Biochemist: The target is an RNA polymerase sigma-70 region 2 domain-containing protein from Victivallales: MLTNSKRGSSLKYPETSKTLLEKMTGGDEVSWEEFFARYSEIIISLGRLKGLTDTECDDLLQEVMFRFFQNSKTFVFDPGIARFRTYFGRIIHGKIIDILRKRPPVSQPVETLPEDPADADDGPDDILNTALLYEWRALILHDAMELLRKEVEPITYCTFELYMVQEMPIDQVISQLGITKNQVYIARTRCVQKLKRIIAEINAADPTLELPENGI

The starting minibinder is: MTERERENLRELARMFKRRARRRKRELREKYAGISIALRLLGSGPRSFVDRIIARWIEDELDADER

Here is the predicted structure of the unmutated complex.
């Protein structure tokens, strides 16, 4: 009975999330490229929310990547994704603070820096904690979209892509794909329903995500 | 939810909306003049994801006001 270890979950986290972390602890250079591709935008987004310039965001990205490289031999993979997200957020926050403290005095308004490192705004109300949650949800929803694409026929997904994702006028979707108006609505309904099911399976596998199942 | 938390959510919703619009524009510019269906297979719908995230944040704000 090979199916007895998973309670109704036919959906795994994307293989990249867990397998990538395992490869990184083994020093695999491909794993670091995949880490960069997957997480760099989150790092940049958090930097921008804290007021970093584009150059400072590039520095932030470099420093975060370097910290993970240095720690790769000591990183213990935690199957609880929330612990990795918390650790990830702590590294990013610390590096943002380091960058802000290195600014020349002319470029650092006094009001934007704490006088004492203990006064840094890194508590529960900090925008970084909330932003990391929603950026993580965006990452997972993008993975869900990839699973959707694999679960439907190519014409069904192309219809959904043009109509819902690209917001192409329906008459143009009809003409480009050679389908009927009703077929466009059918494709939309199928894709939305499947995406909601994929989201429900993700939430069942990791309750800390709490992705909304409505609003698609 | 505190007023500070509400303002953080509003800022995030604006950010995801701006990013969705930028990604949609960049995609349209990249594929101008070529059949978009052939070019979009496998490219991923990041603009759509950002729109959905912004909607989820706005739904949370609306629910809290009730």
């Amino acid at each position: 009975m090979l199916t007895n270890s998973k309670r109704g979950s036919s959906l795994k986290y994307p293989e990249t999330s867990k397998t990538l972390l395992e490869k990184m602890t083994g020093g695999d250079e491909v794993s670091w490229e995949e880490f960069f591709a997957r997480y760099s935008e989150i790092i940049i987004s958090l930097g921008r929310l804290k007021g970093l310039t584009d150059t400072e965001c590039d520095d932030l990205l470099q420093e975060v990547m370097f910290r993970f490289f240095q720690n790769s031999k000591t990183f213990v993979f935690d199957p609880g994704i929330a612990r990795f997200r918390t650790y990830f957020g702590r590294i990013i926050h610390g590096k943002i603070i380091d960058i802000l403290r290195k600014r020349p005095p002319v470029s650092q308004p006094v009001e934007t820096l704490p006088e004492d490192p203990a006064d840094a705004d890194d508590g529960p109300d900090d925008i970084l904690n909330t932003a990391l949650l929603y950026e993580w949800r965006a990452l997972i929803l993008h993975d869900a979209m990839e699973l959707l694409r694999k679960e439907v026929e190519p014409i069904t997904y192309c219809t959904f892509e043009l109509y819902m994702v690209q917001e192409m006028p329906i008459d143009q979707v009809i003409s480009q794909l050679g389908i009927t108006k009703n077929q466009v609505y059918i494709a939309r309904t199928r894709c939305v329903q499947k995406l909601k099911r994929i989201i429900a399976e993700i939430n069942a596998a990791d309750p800390t995500l709490e992705l909304p199942e409505n609003g698609i | 939810m505190t007023e500070r938390e509400r303002e953080n959510l509003r800022e995030l919703a604006r950010m995801f909306k701006r990013r969705a619009r930028r990604r949609k524009r960049e995609l349209r510019e990249k594929y101008a003049g070529i059949s978009i269906a052939l070019r979009l297979l496998g490219s991923g719908p990041r603009s759509f994801v950002d729109r959905i995230i912004a909607r989820w944040i706005e739904d949370e704000l609306d629910a809290d006001e009730r």

Where do they meet?

Structural biologist: The binder lays two helices and their connecting loop on a mostly helical site. Helix 1 runs past the target's L49, I127 and Y134, while helix 2 covers A138, L141 and M145 and reaches the target's C-terminal loop. Acidic target residues, including E41, E135 and E167, face basic side chains on the binder. All structures and binding outcomes here are computed, with no measurements behind them.

Biochemist: What does the replacement F48W do?

Structural biologist: F48, in binder helix 2, rests against the target's M145, F160, M164 and V165. The variant is a better predicted binder and becomes the incumbent. Tryptophan keeps M145 and V165 but trades the others for L141, L195 and I216. Nearby, binder R51 loses its hydrogen bond to the M164 backbone. Reaching a different set of hydrophobic partners may explain the gain, though other side chains might serve in other ways.

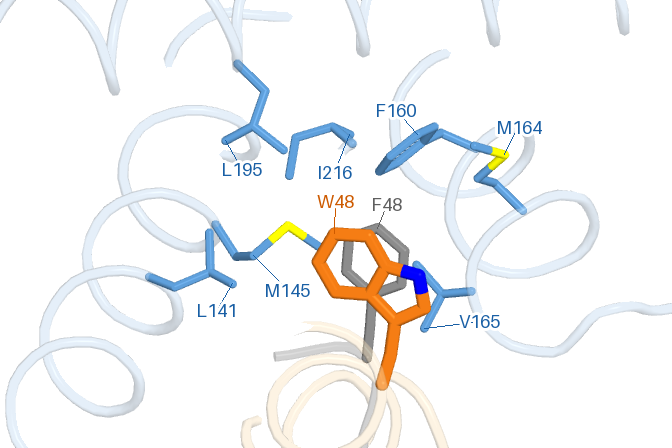
F48W among target L141, M145, F160, M164, V165, L195 and I216, with the old side chain gray, the new one orange and target residues blue. Only one of the repeated predictions is pictured each time, with dashes for its possible hydrogen bonds; the description keeps to bonds found in a majority of the models.

Biochemist: And tryptophan further along that helix, I53W?

Structural biologist: I53 sits against target Y134, R137 and A138. This replacement is expected to reduce affinity sharply, so isoleucine stays. The variant cannot be placed reliably on the target, leaving no new contacts to inspect. My inference is that the space suits a compact hydrophobic group and cannot take an indole ring.

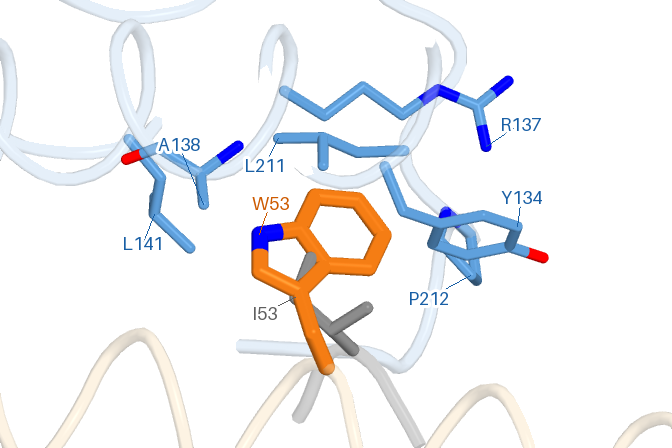
I53W with target Y134, R137, A138, L141, L211 and P212.

Biochemist: How does N8M fare?

Structural biologist: N8, in helix 1, hydrogen-bonds to the backbone of target D125 in the starting model and touches I127. The variant is a poorer predicted binder than the incumbent and is dropped. Methionine lies against I127 and T130, while binder E11 loses contact with target I127, and binder L12 with target L49. The added nonpolar surface probably fails to repay the loss of a hydrogen-bonding amide and the disturbed neighbors.

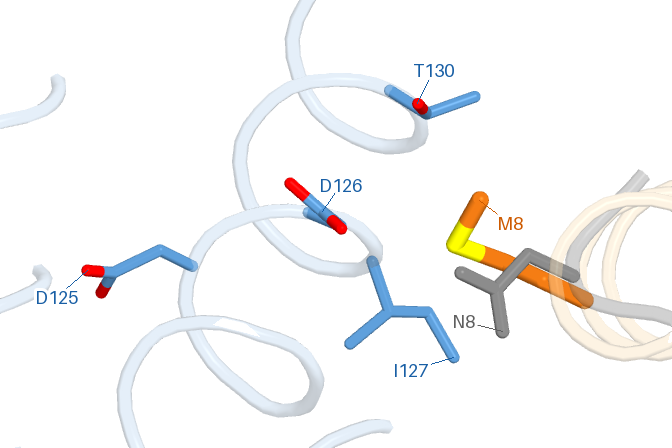
N8M beside target D125, D126, I127 and T130.

Biochemist: What about L41D, in the binder's loop?

Structural biologist: L41 has no persistent contact with the target. The replacement is expected to enhance affinity greatly, and it joins F48W in the incumbent. Aspartate has no lasting partner either, so direct contacts don't explain the result. Elsewhere, binder L27 now meets target Q166, binder I36 meets target L177, and binder W56 moves its hydrogen bond from the backbone of target G215 to that of N214. Perhaps a charged residue favors a loop shape that seats the binder better.

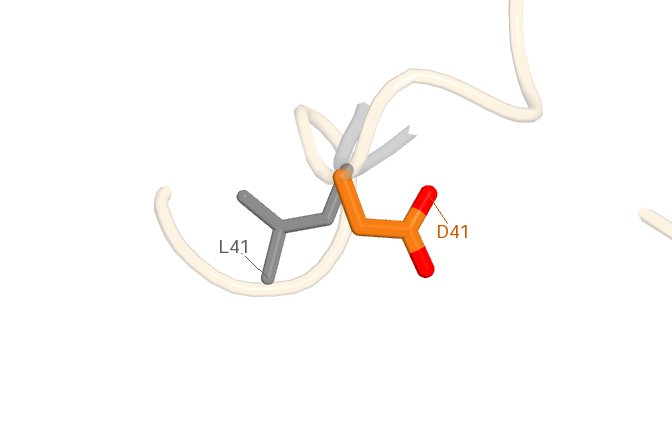
L41D in the binder loop, with no target residue near enough to draw.

Biochemist: What happens with V49I?

Structural biologist: V49, in helix 2, nestles against target A138, L141 and H142. Predicted binding is essentially unchanged, and the incumbent keeps valine. Isoleucine touches the same residues, while binder W48 loses its contact with L141. The extra carbon seems to fit without adding anything useful.

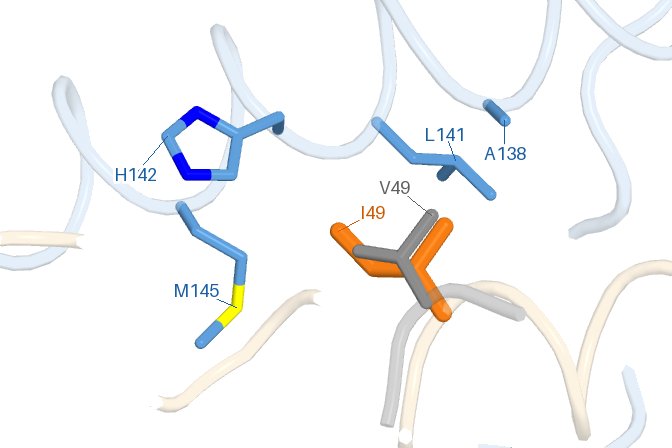
V49I against target A138, L141, H142 and M145.

Biochemist: And R23Y?

Structural biologist: R23, in helix 1, forms a salt bridge with target E41. The variant is a comparable predicted binder and is not carried forward. Tyrosine only grazes E41, but binder R22 takes up a salt bridge with it, which may make up for the missing arginine.

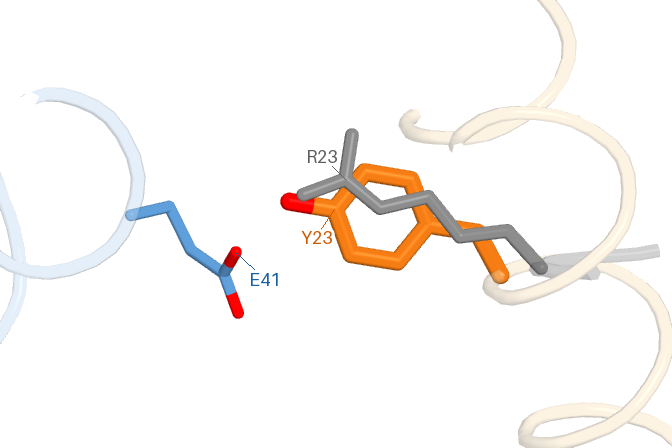
R23Y next to target E41.

Biochemist: What comes of R51T?

Structural biologist: From helix 2, R51 pairs its charge with target E167. Expected affinity stays about level, so the incumbent stands. Threonine makes no sustained target contact, and binder M15 picks up target L49. The bridge looks dispensable, possibly because binder K24 also pairs with E167.

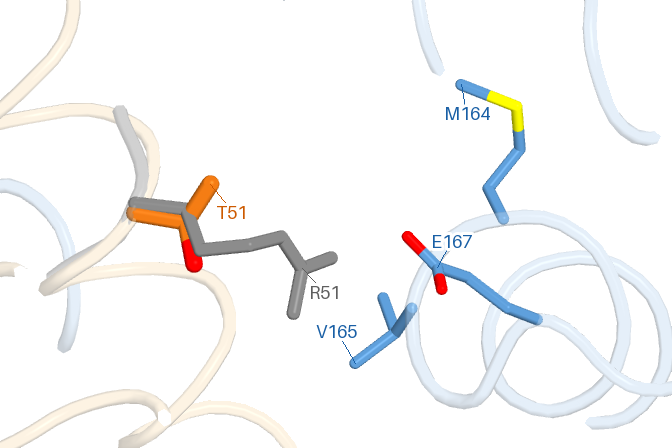
R51T near target M164, V165 and E167.

Biochemist: How about P45Q?

Structural biologist: P45, at the start of helix 2, leans on target M145. The variant is neither a better nor a poorer predicted binder, and proline remains. Glutamine keeps M145 and hydrogen-bonds to target H142, E146 and Y157, but the backbone of binder G42 loses its bond to H142. That loss, plus the cost of stripping water from polar groups, could cancel the gains.

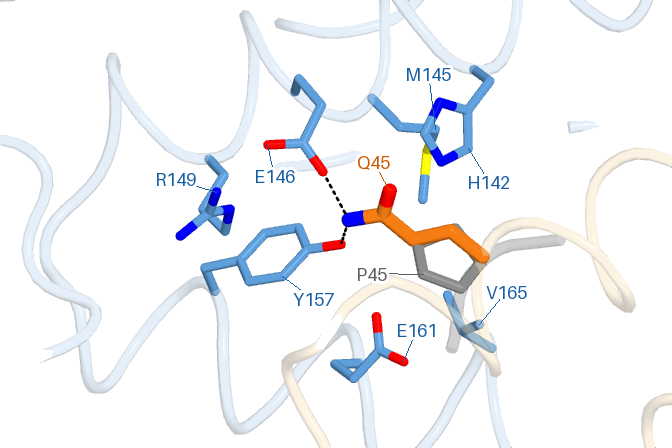
P45Q with target residues including H142, M145, E146 and Y157.

Biochemist: What does R23W give?

Structural biologist: It again removes the arginine that pairs with target E41. Modelled affinity hardly moves, and the replacement is left behind. Tryptophan lies against E41, while binder K24, L27 and I36 lose contacts and binder R4 and N8 gain contacts with target D125. A large neutral side chain can apparently stand in for the charged one.

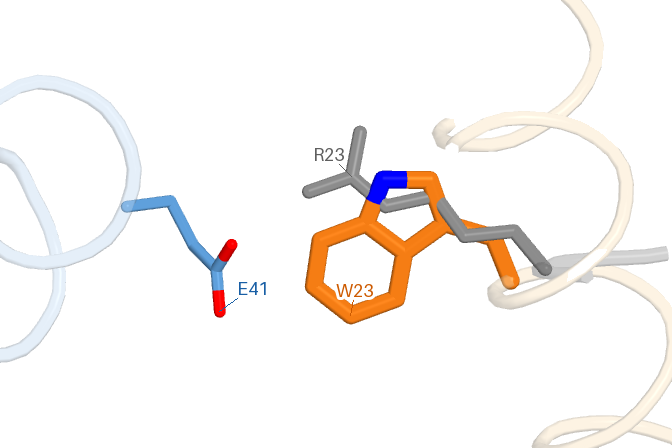
R23W alongside target E41.

Biochemist: And serine there, R23S?

Structural biologist: The same salt bridge to E41 is at stake. This variant is a far poorer predicted binder, so arginine is retained. No trustworthy bound arrangement emerges. Since tyrosine and tryptophan are tolerated, lost charge alone is an unlikely cause. The position may need a large side chain, whether to reach the target or to support the helix.

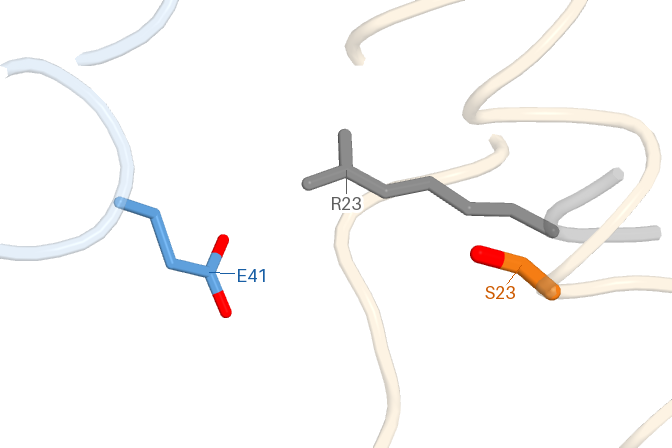
R23S with target E41.

Biochemist: What is the effect of W48K?

Structural biologist: The incumbent's W48 contacts target L141, M145, V165, L195 and I216. Predicted affinity is about the same, and tryptophan stays. Lysine keeps V165 and forms a salt bridge with E167, which binder K24 gives up. Binder W56 also gains contact with target Y134 and R137. These changes may offset the lost packing, suggesting that position 48 can work through either broad hydrophobic contact or a long chain ending in a positive charge.

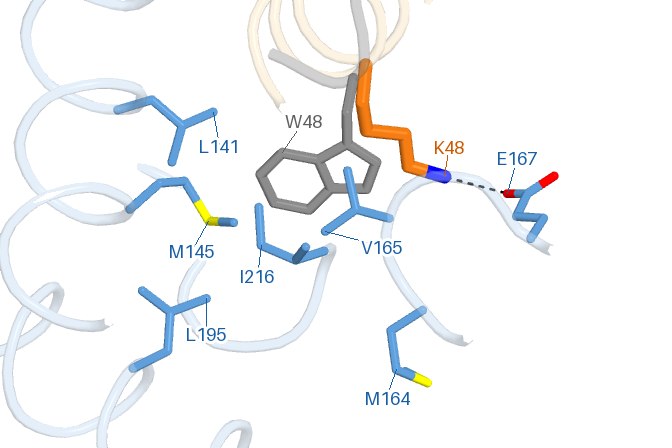
W48K among target L141, M145, M164, V165, E167, L195 and I216.

Biochemist: How does I57E turn out?

Structural biologist: I57, late in helix 2, rests on target Y134. The replacement is expected to reduce affinity severely and is discarded. The variant's position on the target is uncertain, so I can only infer that a carboxylate is a costly substitute for hydrocarbon against the tyrosine ring.

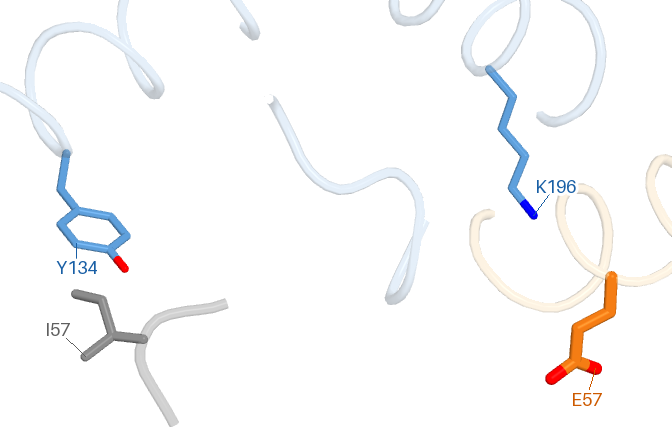
I57E overlaid on the earlier design's pose, with target Y134 and K196.

Biochemist: What about P45S?

Structural biologist: The proline, as before, touches target M145. The variant is a similar predicted binder, leaving the incumbent in place. Serine preserves that contact and hydrogen-bonds to target H142, while binder G42 again loses its bond there. As with glutamine, H142 seems simply to exchange partners.

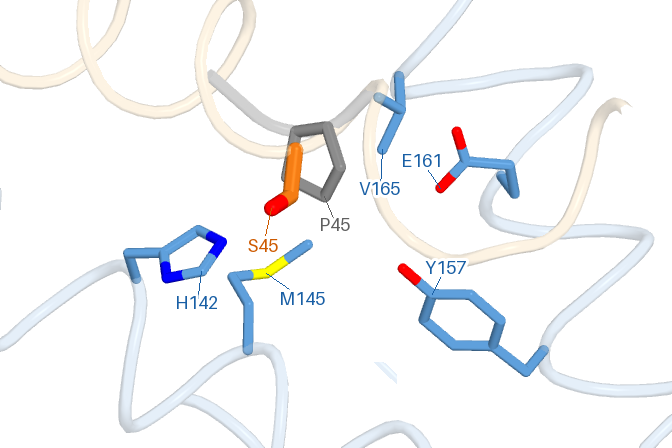
P45S near target H142, M145, Y157, E161 and V165.

Biochemist: And I53D?

Structural biologist: This replaces the isoleucine lying against target Y134, R137 and A138. It gives a much poorer predicted binder and is not kept. There is no dependable model of the complex. Burying a charge is probably costly even with R137 nearby, and together with I53W this suggests that both size and hydrophobicity matter here.

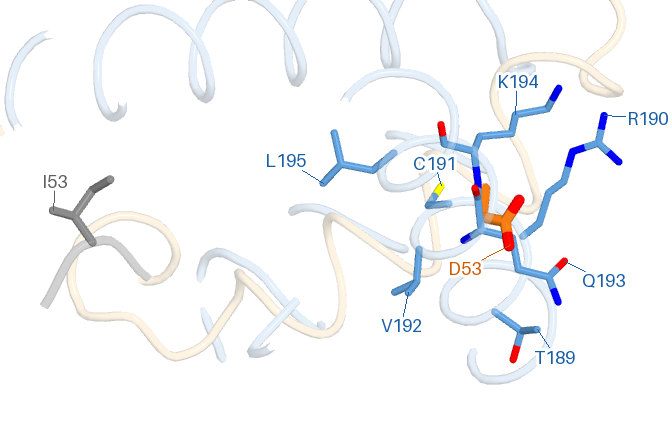
I53D overlaid on the earlier design's pose, with target residues T189 through L195.

Biochemist: What does R19H do?

Structural biologist: R19, in helix 1, makes a salt bridge with target E135. The replacement is expected to reduce affinity by a wide margin, so the incumbent holds. Histidine merely brushes target S45 and E135, and binder W48 and W56 both lose target L141, although W56 gains R137 and E210. Shorter and mostly neutral, histidine probably cannot sustain the bridge, and the effect seems to spread to helix 2.

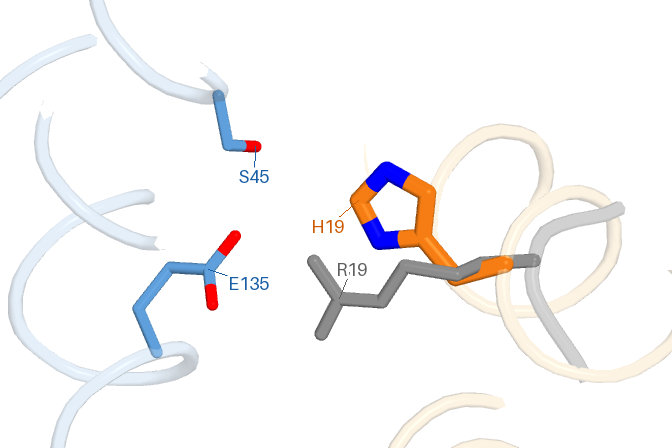
R19H beside target S45 and E135.

Biochemist: Which design is best overall?

Structural biologist: The one carrying L41D and F48W, a far better predicted binder than the start, with a confidently modelled interface: MTERERENLRELARMFKRRARRRKRELREKYAGISIALRLDGSGPRSWVDRIIARWIEDELDADER

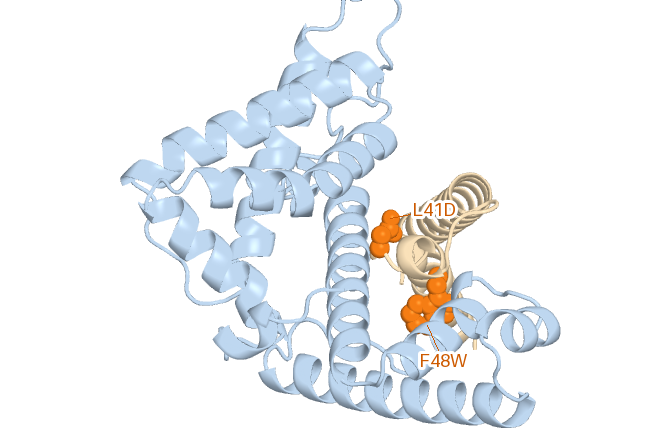
The final complex, with the target pale blue, the binder pale orange and the L41D and F48W side chains as orange spheres.

Biochemist: So what does this target want from a binder?

Structural biologist: The predictions favor a hydrophobic face on helix 2. Binder V49, I52, I53 and I57 cover the target helix from Y134 to H142, while W56 reaches the C-terminal loop, though I52 and W56 are untested. Position 53 appears to need a compact nonpolar residue, 49 accepts valine or isoleucine, and 48 does about equally well with tryptophan or lysine.

On helix 1, they favor arginine at 19 facing target E135, a large side chain at 23 facing target E41, and asparagine over methionine at 8. In the binder's loop, they strongly prefer aspartate to leucine at 41, even without direct contact. Extra hydrogen bonds at 45 bring no predicted gain, and the salt bridge at 51 seems optional. They argue against acidic residues at 53 or 57, a bulky ring at 53, serine at 23 and histidine at 19.